The site on this target, a transcription factor protein, poses a mixed chemical problem. Its centre is apolar, built from alanine, leucine and phenylalanine side chains on helices and an adjoining loop. Around that centre sit an arginine, a glutamate and a stretch of loop whose backbone can form hydrogen bonds. A binder has to cover the greasy part without mishandling the charges. The binder here is a nanobody, a single antibody domain that reaches its target mainly through three loops, CDR1 to CDR3.

Target sequence: MIQGMETEQRVDLLLSLTNVRSESQISALKRHFVDGLNASACAAFEGIPESNFQRVIDRVQEVDAKIEQIKDLDWARFKSEK

Starting nanobody sequence: QVQLQESGGGLVQAGGSLRLSCAASGTSISGYLGGWYRQAPGKEREFVATIFDDGITRYADSVKGRFTISRDNAKNTVYLQMNSLKPEDTAVYYCAVFPLYAPDSSSDNSYWGQGTQVTVSS

Folding the sequences together gives this model.
Amino acid sequence: MIQGMETEQRVDLLLSLTNVRSESQISALKRHFVDGLNASACAAFEGIPESNFQRVIDRVQEVDAKIEQIKDLDWARFKSEK
Amino acid sequence: QVQLQESGGGLVQAGGSLRLSCAASGTSISGYLGGWYRQAPGKEREFVATIFDDGITRYADSVKGRFTISRDNAKNTVYLQMNSLKPEDTAVYYCAVFPLYAPDSSSDNSYWGQGTQVTVSS
Repeated sequence: MIQGMETEQRVDLLLSLTNVRSESQISALKRHFVDGLNASACAAFEGIPESNFQRVIDRVQEVDAKIEQIKDLDWARFKSEK
Repeated sequence: QVQLQESGGGLVQAGGSLRLSCAASGTSISGYLGGWYRQAPGKEREFVATIFDDGITRYADSVKGRFTISRDNAKNTVYLQMNSLKPEDTAVYYCAVFPLYAPDSSSDNSYWGQGTQVTVSS
């Protein structure tokens, strides 16, 4: 995932695959990935420790990486040769 | 060189008011999130209030309705108006600013003031 390059819909889908439930963490995450604000500013605005917010970022990045791997496997199947 | 200087702290009776100021130098605070934090003796630093460059604000539940954060970009200053003060508001109050947009800069950091003491007596 790239700061400022995500849609709210995609972030919501990724979050649905996690156990993240905090409204402040979710708001910070969207400000970071959708609105393009720096992670430290997002955490500061929501009044959450930056280290706690970094763990949420890491969790969502892990889910995203797994989804990208699944997409690569699906593309390989569709583009497979004989 | 970015520096933040807090002022306006002091001793006040419960129910009283104080206005804290945070004057920035070395950069414009335009493009920065402004914030106030506090630390009571023996406790961790806690969030009080933040304000976006466009004026959108957020407050800790413990200060909602009593404290107001504001900013004056022409004076390069962030303010905290504290009303209906309680003894539990006693703390050192720190101003901080956070760069909102610096995606490729490894040198972009938050800046913190030295703190100003607020003491609320009953």

Both chains are numbered sequentially from their first residue, not by an antibody scheme. The structures are computer models, and the binding outcomes are likewise estimates from predicted interfaces; nothing here has been measured.

In the starting model, the binder's Leu33 (CDR1), Phe52 (CDR2) and Phe98 (CDR3) cover the target's apolar surface, which includes Leu37, Ala41, Ala44 and Phe45. The binder's Arg58 (CDR2) meets the target's Glu46, and its CDR3 backbone pairs with the target's Asn38. Each variant below is compared with the working design, meaning the best one so far.

## Arg58→Leu

The interface with the target after Arg58→Leu is predicted to be less stable, so the working design keeps Arg58. In CDR2, that arginine packs on the target's Phe45 and Glu46, forms a salt bridge with Glu46 and hydrogen-bonds to its backbone. The model cannot place Leu58 reliably. A plausible reason is that leucine, being uncharged and apolar, cannot answer the glutamate.

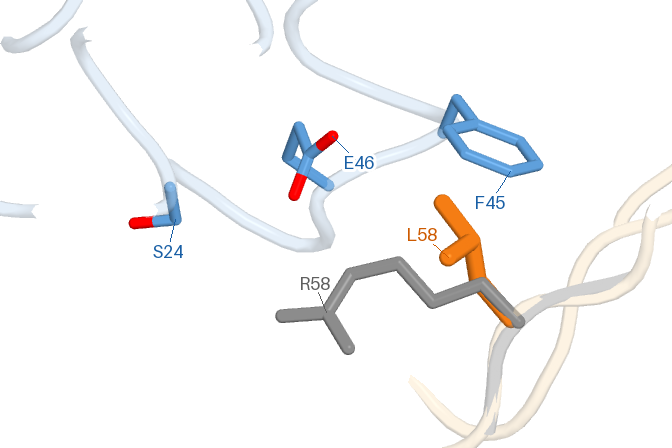
Arg58→Leu in close-up, with the old side chain in gray, the new one in orange and the target's Ser24, Phe45 and Glu46 in blue. Throughout, dashed lines are the polar contacts of just the one model drawn; the discussion ignores those that don't recur across predictions.

## Arg58→Lys

Arg58→Lys leaves the binder's predicted hold on the target tighter than in the working design, and Lys58 is carried forward. The new side chain still packs on the target's Phe45 and Glu46 and keeps the salt bridge, but the hydrogen bond to the Glu46 backbone is gone. Keeping the positive charge plausibly preserves what matters here. Why lysine should surpass arginine is not explained by the contacts, since it makes one fewer.

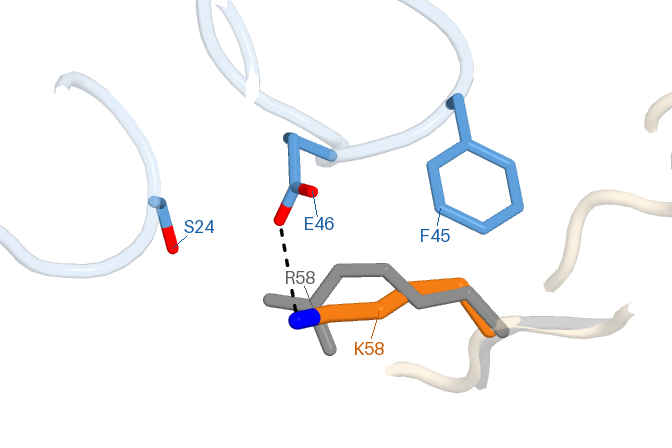
Arg58→Lys in close-up, with the target's Ser24, Phe45 and Glu46.

## Pro99→Met, Leu100→Tyr, Ala102→Trp

Here three CDR3 mutations are examined together: Pro99→Met, Leu100→Tyr and Ala102→Trp. Binding to the target is predicted to be greatly diminished by them, and none is kept. Beforehand, the backbones of Pro99 and Leu100 hydrogen-bond to the target's Asn38, Leu100 also packs on Leu37, and Ala102 only grazes Asn38. Afterwards, none of the three new residues has a dependable position. The added bulk may disturb this closely paired stretch, but the variant cannot say which mutation is responsible.

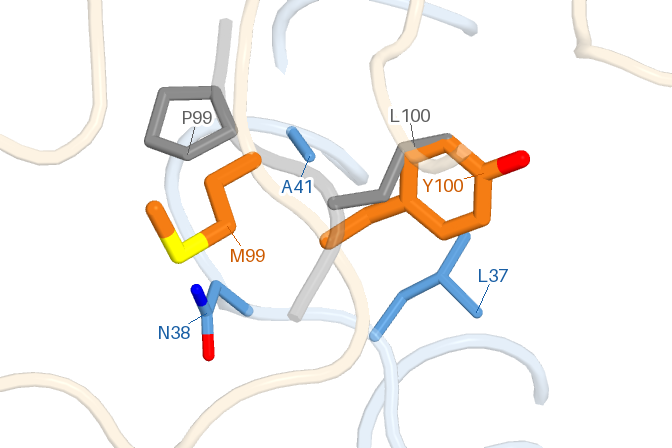
Pro99→Met and Leu100→Tyr in close-up, with the target's Leu37, Asn38 and Ala41.

## Phe52→His

Given Phe52→His, the model would expect binding that is diminished, and Phe52 stays. This CDR2 phenylalanine packs on the target's Arg31, Leu37 and Phe45; the histidine keeps only the contact with Phe45. One inference is that the more polar histidine ring is less at home than phenylalanine against an apolar surface.

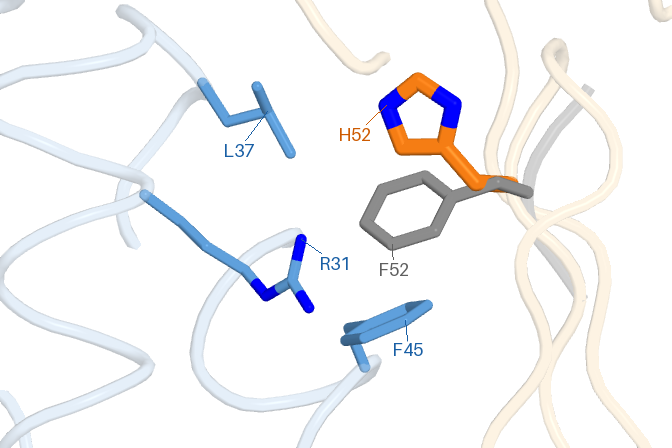
Phe52→His in close-up, with the target's Arg31, Leu37 and Phe45.

## Tyr101→Pro

The interface with the target after Tyr101→Pro is predicted to be far less stable, and the mutation is dropped. Tyr101, in CDR3, packs on the target's Leu37. The model gives Pro101 no trustworthy placement. Proline is much smaller and has no aromatic ring, so it probably cannot replace the surface that tyrosine offers to Leu37.

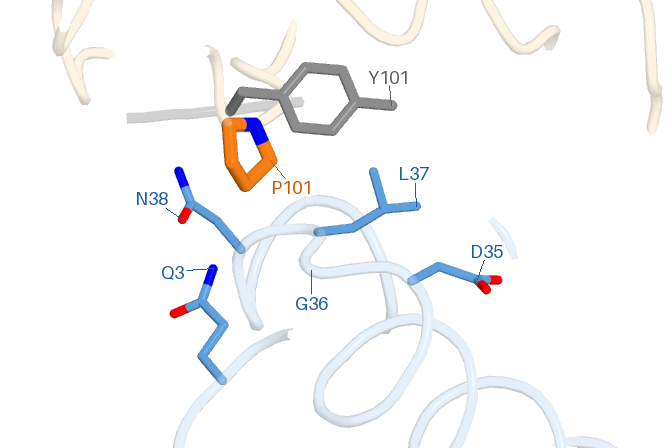
Tyr101→Pro in close-up, with the target's Gln3, Asp35, Gly36, Leu37 and Asn38.

## Lys58→His

Lys58→His leaves the binder's predicted hold on the target about as it was, so the working design retains Lys58. Both side chains pack on the target's Phe45 and Glu46. Lysine adds a salt bridge with Glu46, whereas histidine adds a hydrogen bond to that residue's backbone. The two polar contacts may roughly compensate for each other.

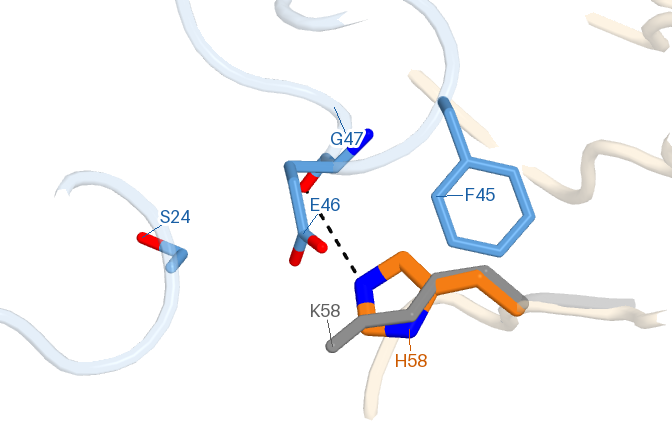
Lys58→His in close-up, with the target's Ser24, Phe45, Glu46 and Gly47.

## Leu33→His

Here Leu33→His is examined. Binding to the target is predicted to be greatly diminished by it, and Leu33 remains. This CDR1 leucine packs on the target's Ala41, Ala44 and Phe45, at the heart of the apolar patch. The model does not settle His33 in any reliable position. A polar side chain is plausibly a poor match for such greasy surroundings.

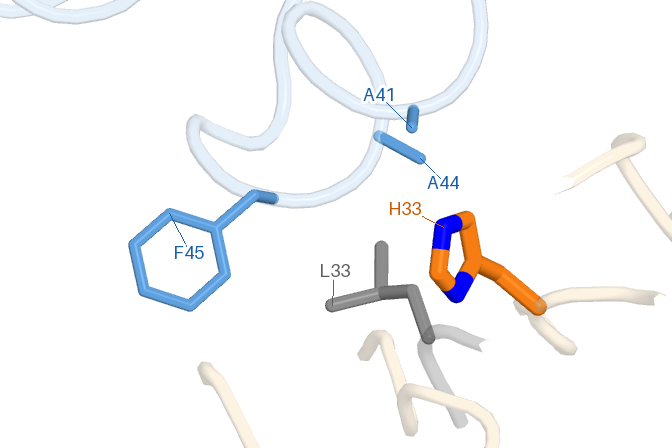
Leu33→His in close-up, with the target's Ala41, Ala44 and Phe45.

## Phe52→Asp

Given Phe52→Asp, the model would expect binding that is diminished, and Phe52 is retained again. The aspartate gains a salt bridge with the target's Arg31 and still packs on Phe45, but the contact with Leu37 disappears. Elsewhere, the binder's Leu33 no longer packs on Ala41. The new charge pairing apparently does not repay the loss of a large apolar side chain.

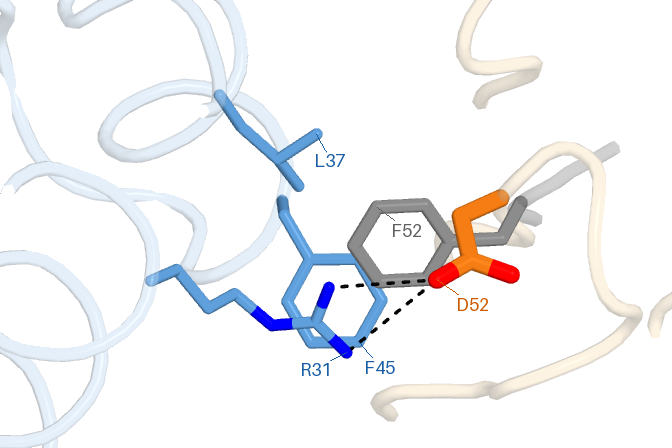
Phe52→Asp in close-up, with the target's Arg31, Leu37 and Phe45.

## Phe98→Gly, Tyr101→His

The interface with the target after the paired CDR3 mutations Phe98→Gly and Tyr101→His is predicted to be far less stable, and neither is adopted. Phe98 packs on the target's Ala41 and Ala44, and Tyr101 on Leu37. Neither replacement is placed with any certainty. Glycine has no side chain with which to cover the alanines, which may contribute, but the pair does not separate the two effects.

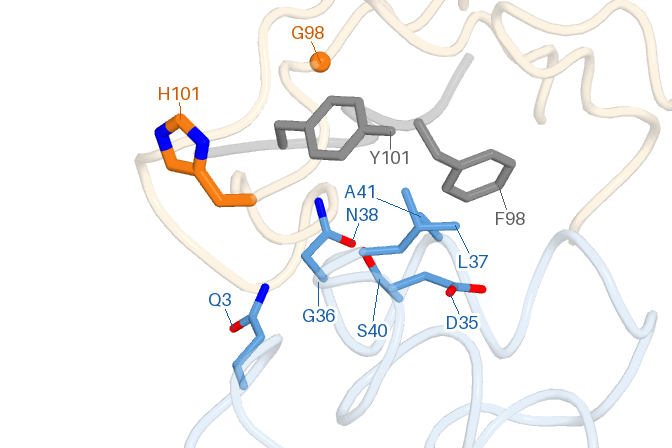
Phe98→Gly and Tyr101→His in close-up, with the target's Gln3, Asp35, Gly36, Leu37, Asn38, Ser40 and Ala41.

## Ile56→Tyr

Ile56→Tyr leaves the binder's predicted hold on the target looser than in the working design, so Ile56 stays. This CDR2 isoleucine packs on the target's Phe45. The tyrosine has no well-defined position in the model. It is larger and carries a polar hydroxyl, and either feature might make it harder to accommodate.

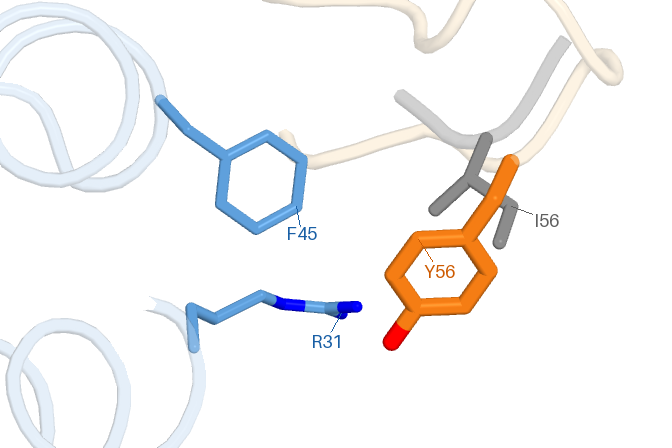
Ile56→Tyr in close-up, with the target's Arg31 and Phe45.

## Phe52→Leu, Pro99→Ala

Here Phe52→Leu in CDR2 and Pro99→Ala in CDR3 are examined together. Binding to the target is predicted to be greatly enhanced by the pair, and both are carried forward. Leu52 packs only on the target's Phe45, giving up Phe52's contacts with Arg31 and Leu37. Ala99 keeps the backbone hydrogen bond to Asn38 that Pro99 made. The contacts therefore do not account for the gain, and its division between the two mutations is unknown.

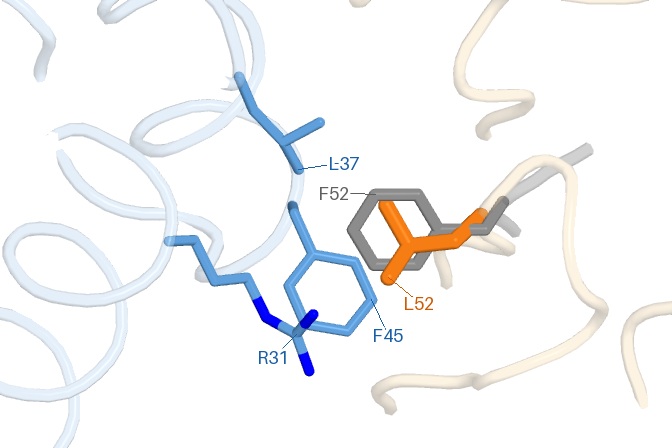
Phe52→Leu in close-up, with the target's Arg31, Leu37 and Phe45.

## Thr50→Tyr

Given Thr50→Tyr, the model would expect binding that is greatly diminished, and Thr50 is kept. This CDR2 threonine packs on the target's Phe45, and its side chain hydrogen-bonds to the Phe45 backbone. Tyr50 cannot be positioned with confidence. Tyrosine also has a hydroxyl, so its much greater size is the likelier difficulty.

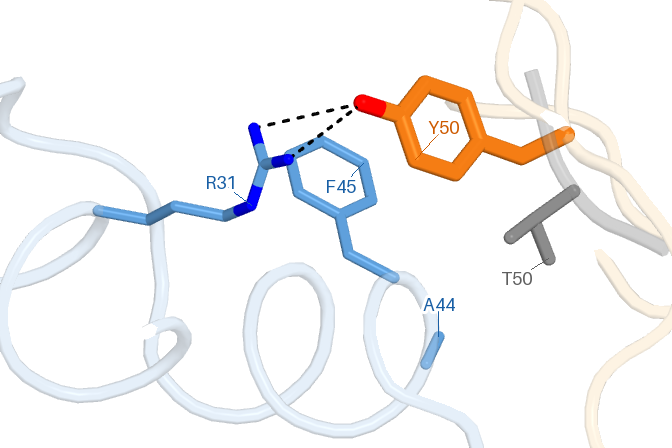
Thr50→Tyr in close-up, with the target's Arg31, Ala44 and Phe45.

## Gly31→Asn, Asp104→Ser, Ser107→Pro

The interface with the target after Gly31→Asn in CDR1 and Asp104→Ser and Ser107→Pro in CDR3 is predicted to be more stable, and all three mutations join the working design. Positions 31 and 107 have no lasting target contact before or after. Asp104 hydrogen-bonds with the target's Ser40 but also lies near Glu50, another negative charge; Ser104 makes no steady contact. Relief from that repulsion may help, though the individual contributions are not isolated.

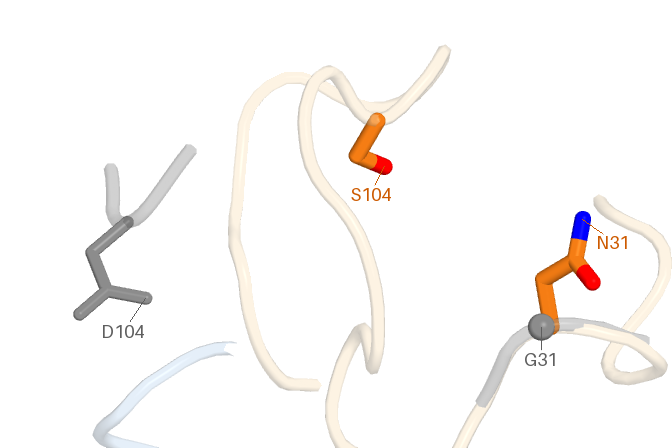
Asp104→Ser and Gly31→Asn in close-up, with the old binder laid onto the new pose and no target residue close enough to be drawn.

## Leu33→Phe, Tyr101→Pro

Leu33→Phe in CDR1 and Tyr101→Pro in CDR3 together leave the binder's predicted hold on the target much looser than in the working design, and both are rejected. Leu33 packs on the target's Ala41, Ala44 and Phe45. Tyr101 packs on Leu37 and now also makes a backbone hydrogen bond to Asn38. Neither new residue is modelled reliably. Tyr101→Pro was also strongly unfavorable alone in an earlier working design, so the share due to Phe33 remains unclear.

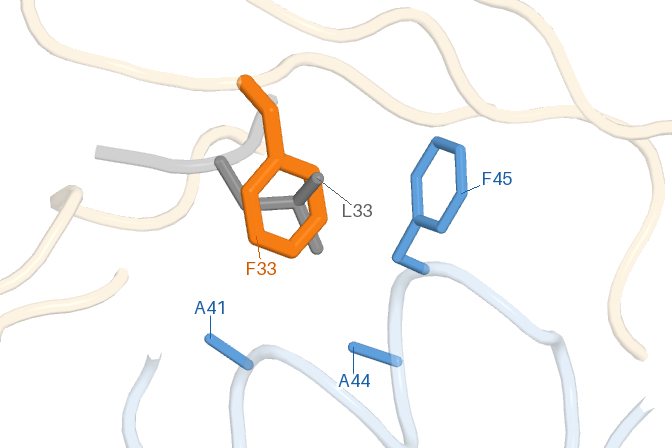
Leu33→Phe in close-up, with the target's Ala41, Ala44 and Phe45.

## Leu52→Ile

Here Leu52→Ile is examined. Binding to the target is predicted to be greatly diminished by it, and Leu52 stays. Both side chains pack on the target's Phe45, so the listed contacts do not explain the drop. The two are equally apolar and have the same number of atoms; they differ in where they branch, so shape may matter here.

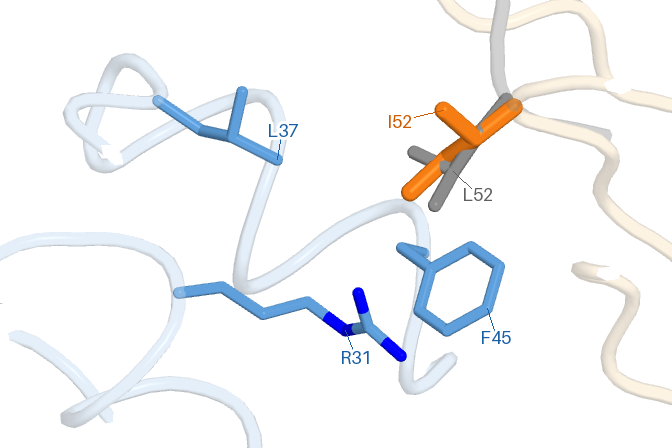
Leu52→Ile in close-up, with the target's Arg31, Leu37 and Phe45.

## Lys58→Tyr, Ala99→Leu, Asn109→Leu

Given Lys58→Tyr in CDR2 with Ala99→Leu and Asn109→Leu in CDR3, the model would expect binding that is greatly diminished, and none is kept. Tyr58 still packs on the target's Phe45 and Glu46 but loses the salt bridge with Glu46. Leu99 retains the backbone hydrogen bond to Asn38. Asn109 merely brushes Ser40, and Leu109 brushes Asn38 as well. Meanwhile, the binder's Tyr101 gains packing on Gly36 but loses its backbone hydrogen bond to Asn38. The missing charge pairing may contribute, but the three effects cannot be separated.

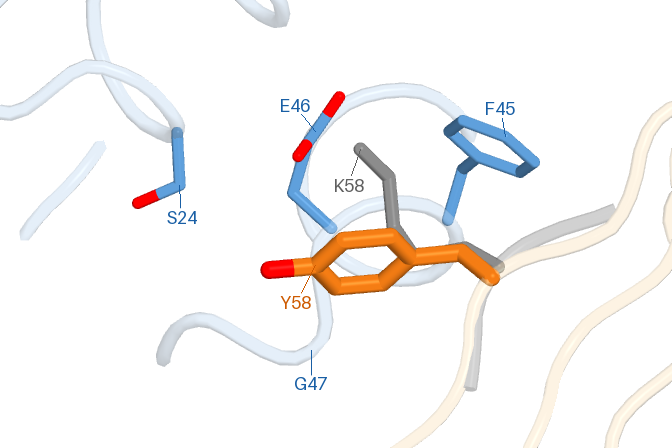
Lys58→Tyr in close-up, with the target's Ser24, Phe45, Glu46 and Gly47.

## The overall best design

The best design is the one reached with Gly31→Asn, Asp104→Ser and Ser107→Pro, which also carries Phe52→Leu, Arg58→Lys and Pro99→Ala. It is predicted to bind far better than the starting nanobody, with moderate confidence in the modelled interface.

Final nanobody sequence: QVQLQESGGGLVQAGGSLRLSCAASGTSISNYLGGWYRQAPGKEREFVATILDDGITKYADSVKGRFTISRDNAKNTVYLQMNSLKPEDTAVYYCAVFALYAPSSSPDNSYWGQGTQVTVSS

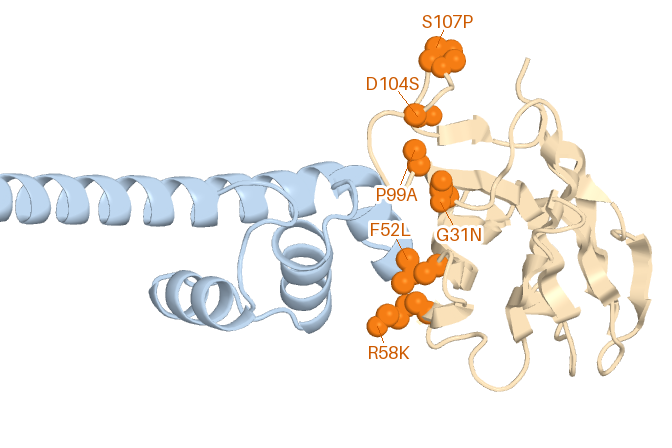
The whole final complex, with the target in pale blue, the binder in pale orange and the side chains that differ from the start shown as orange spheres.

## What this target wants from a binder

The predictions favor an apolar core matched closely to the target's Ala41, Ala44 and Phe45. Leucine at binder position 33 and isoleucine at 56 serve it well in the model, while His33 and Tyr56 do not. Phe98 covers the two alanines, though its replacement was tried only alongside another mutation. Position 52 favors leucine: isoleucine fares much worse, and histidine and aspartate were both poorer than the original phenylalanine. At position 50, a small threonine that can hydrogen-bond to the Phe45 backbone is favored over bulky tyrosine.

Beside Glu46, position 58 suits lysine, with histidine about equal, arginine somewhat behind and leucine unfavorable. Tyrosine there appeared only in a poor combination.

In CDR3, the predictions favor keeping the backbone pairing with Asn38 and Tyr101's packing on Leu37; proline at 101 is best avoided. Alanine at 99 is compatible with the pairing, but its own benefit is unproven. Bulky changes across 99, 100 and 102 together are unfavorable, with no single culprit known. Finally, it seems prudent to avoid an acidic side chain near the target's Glu50, although the support for this comes from a variant with three simultaneous mutations.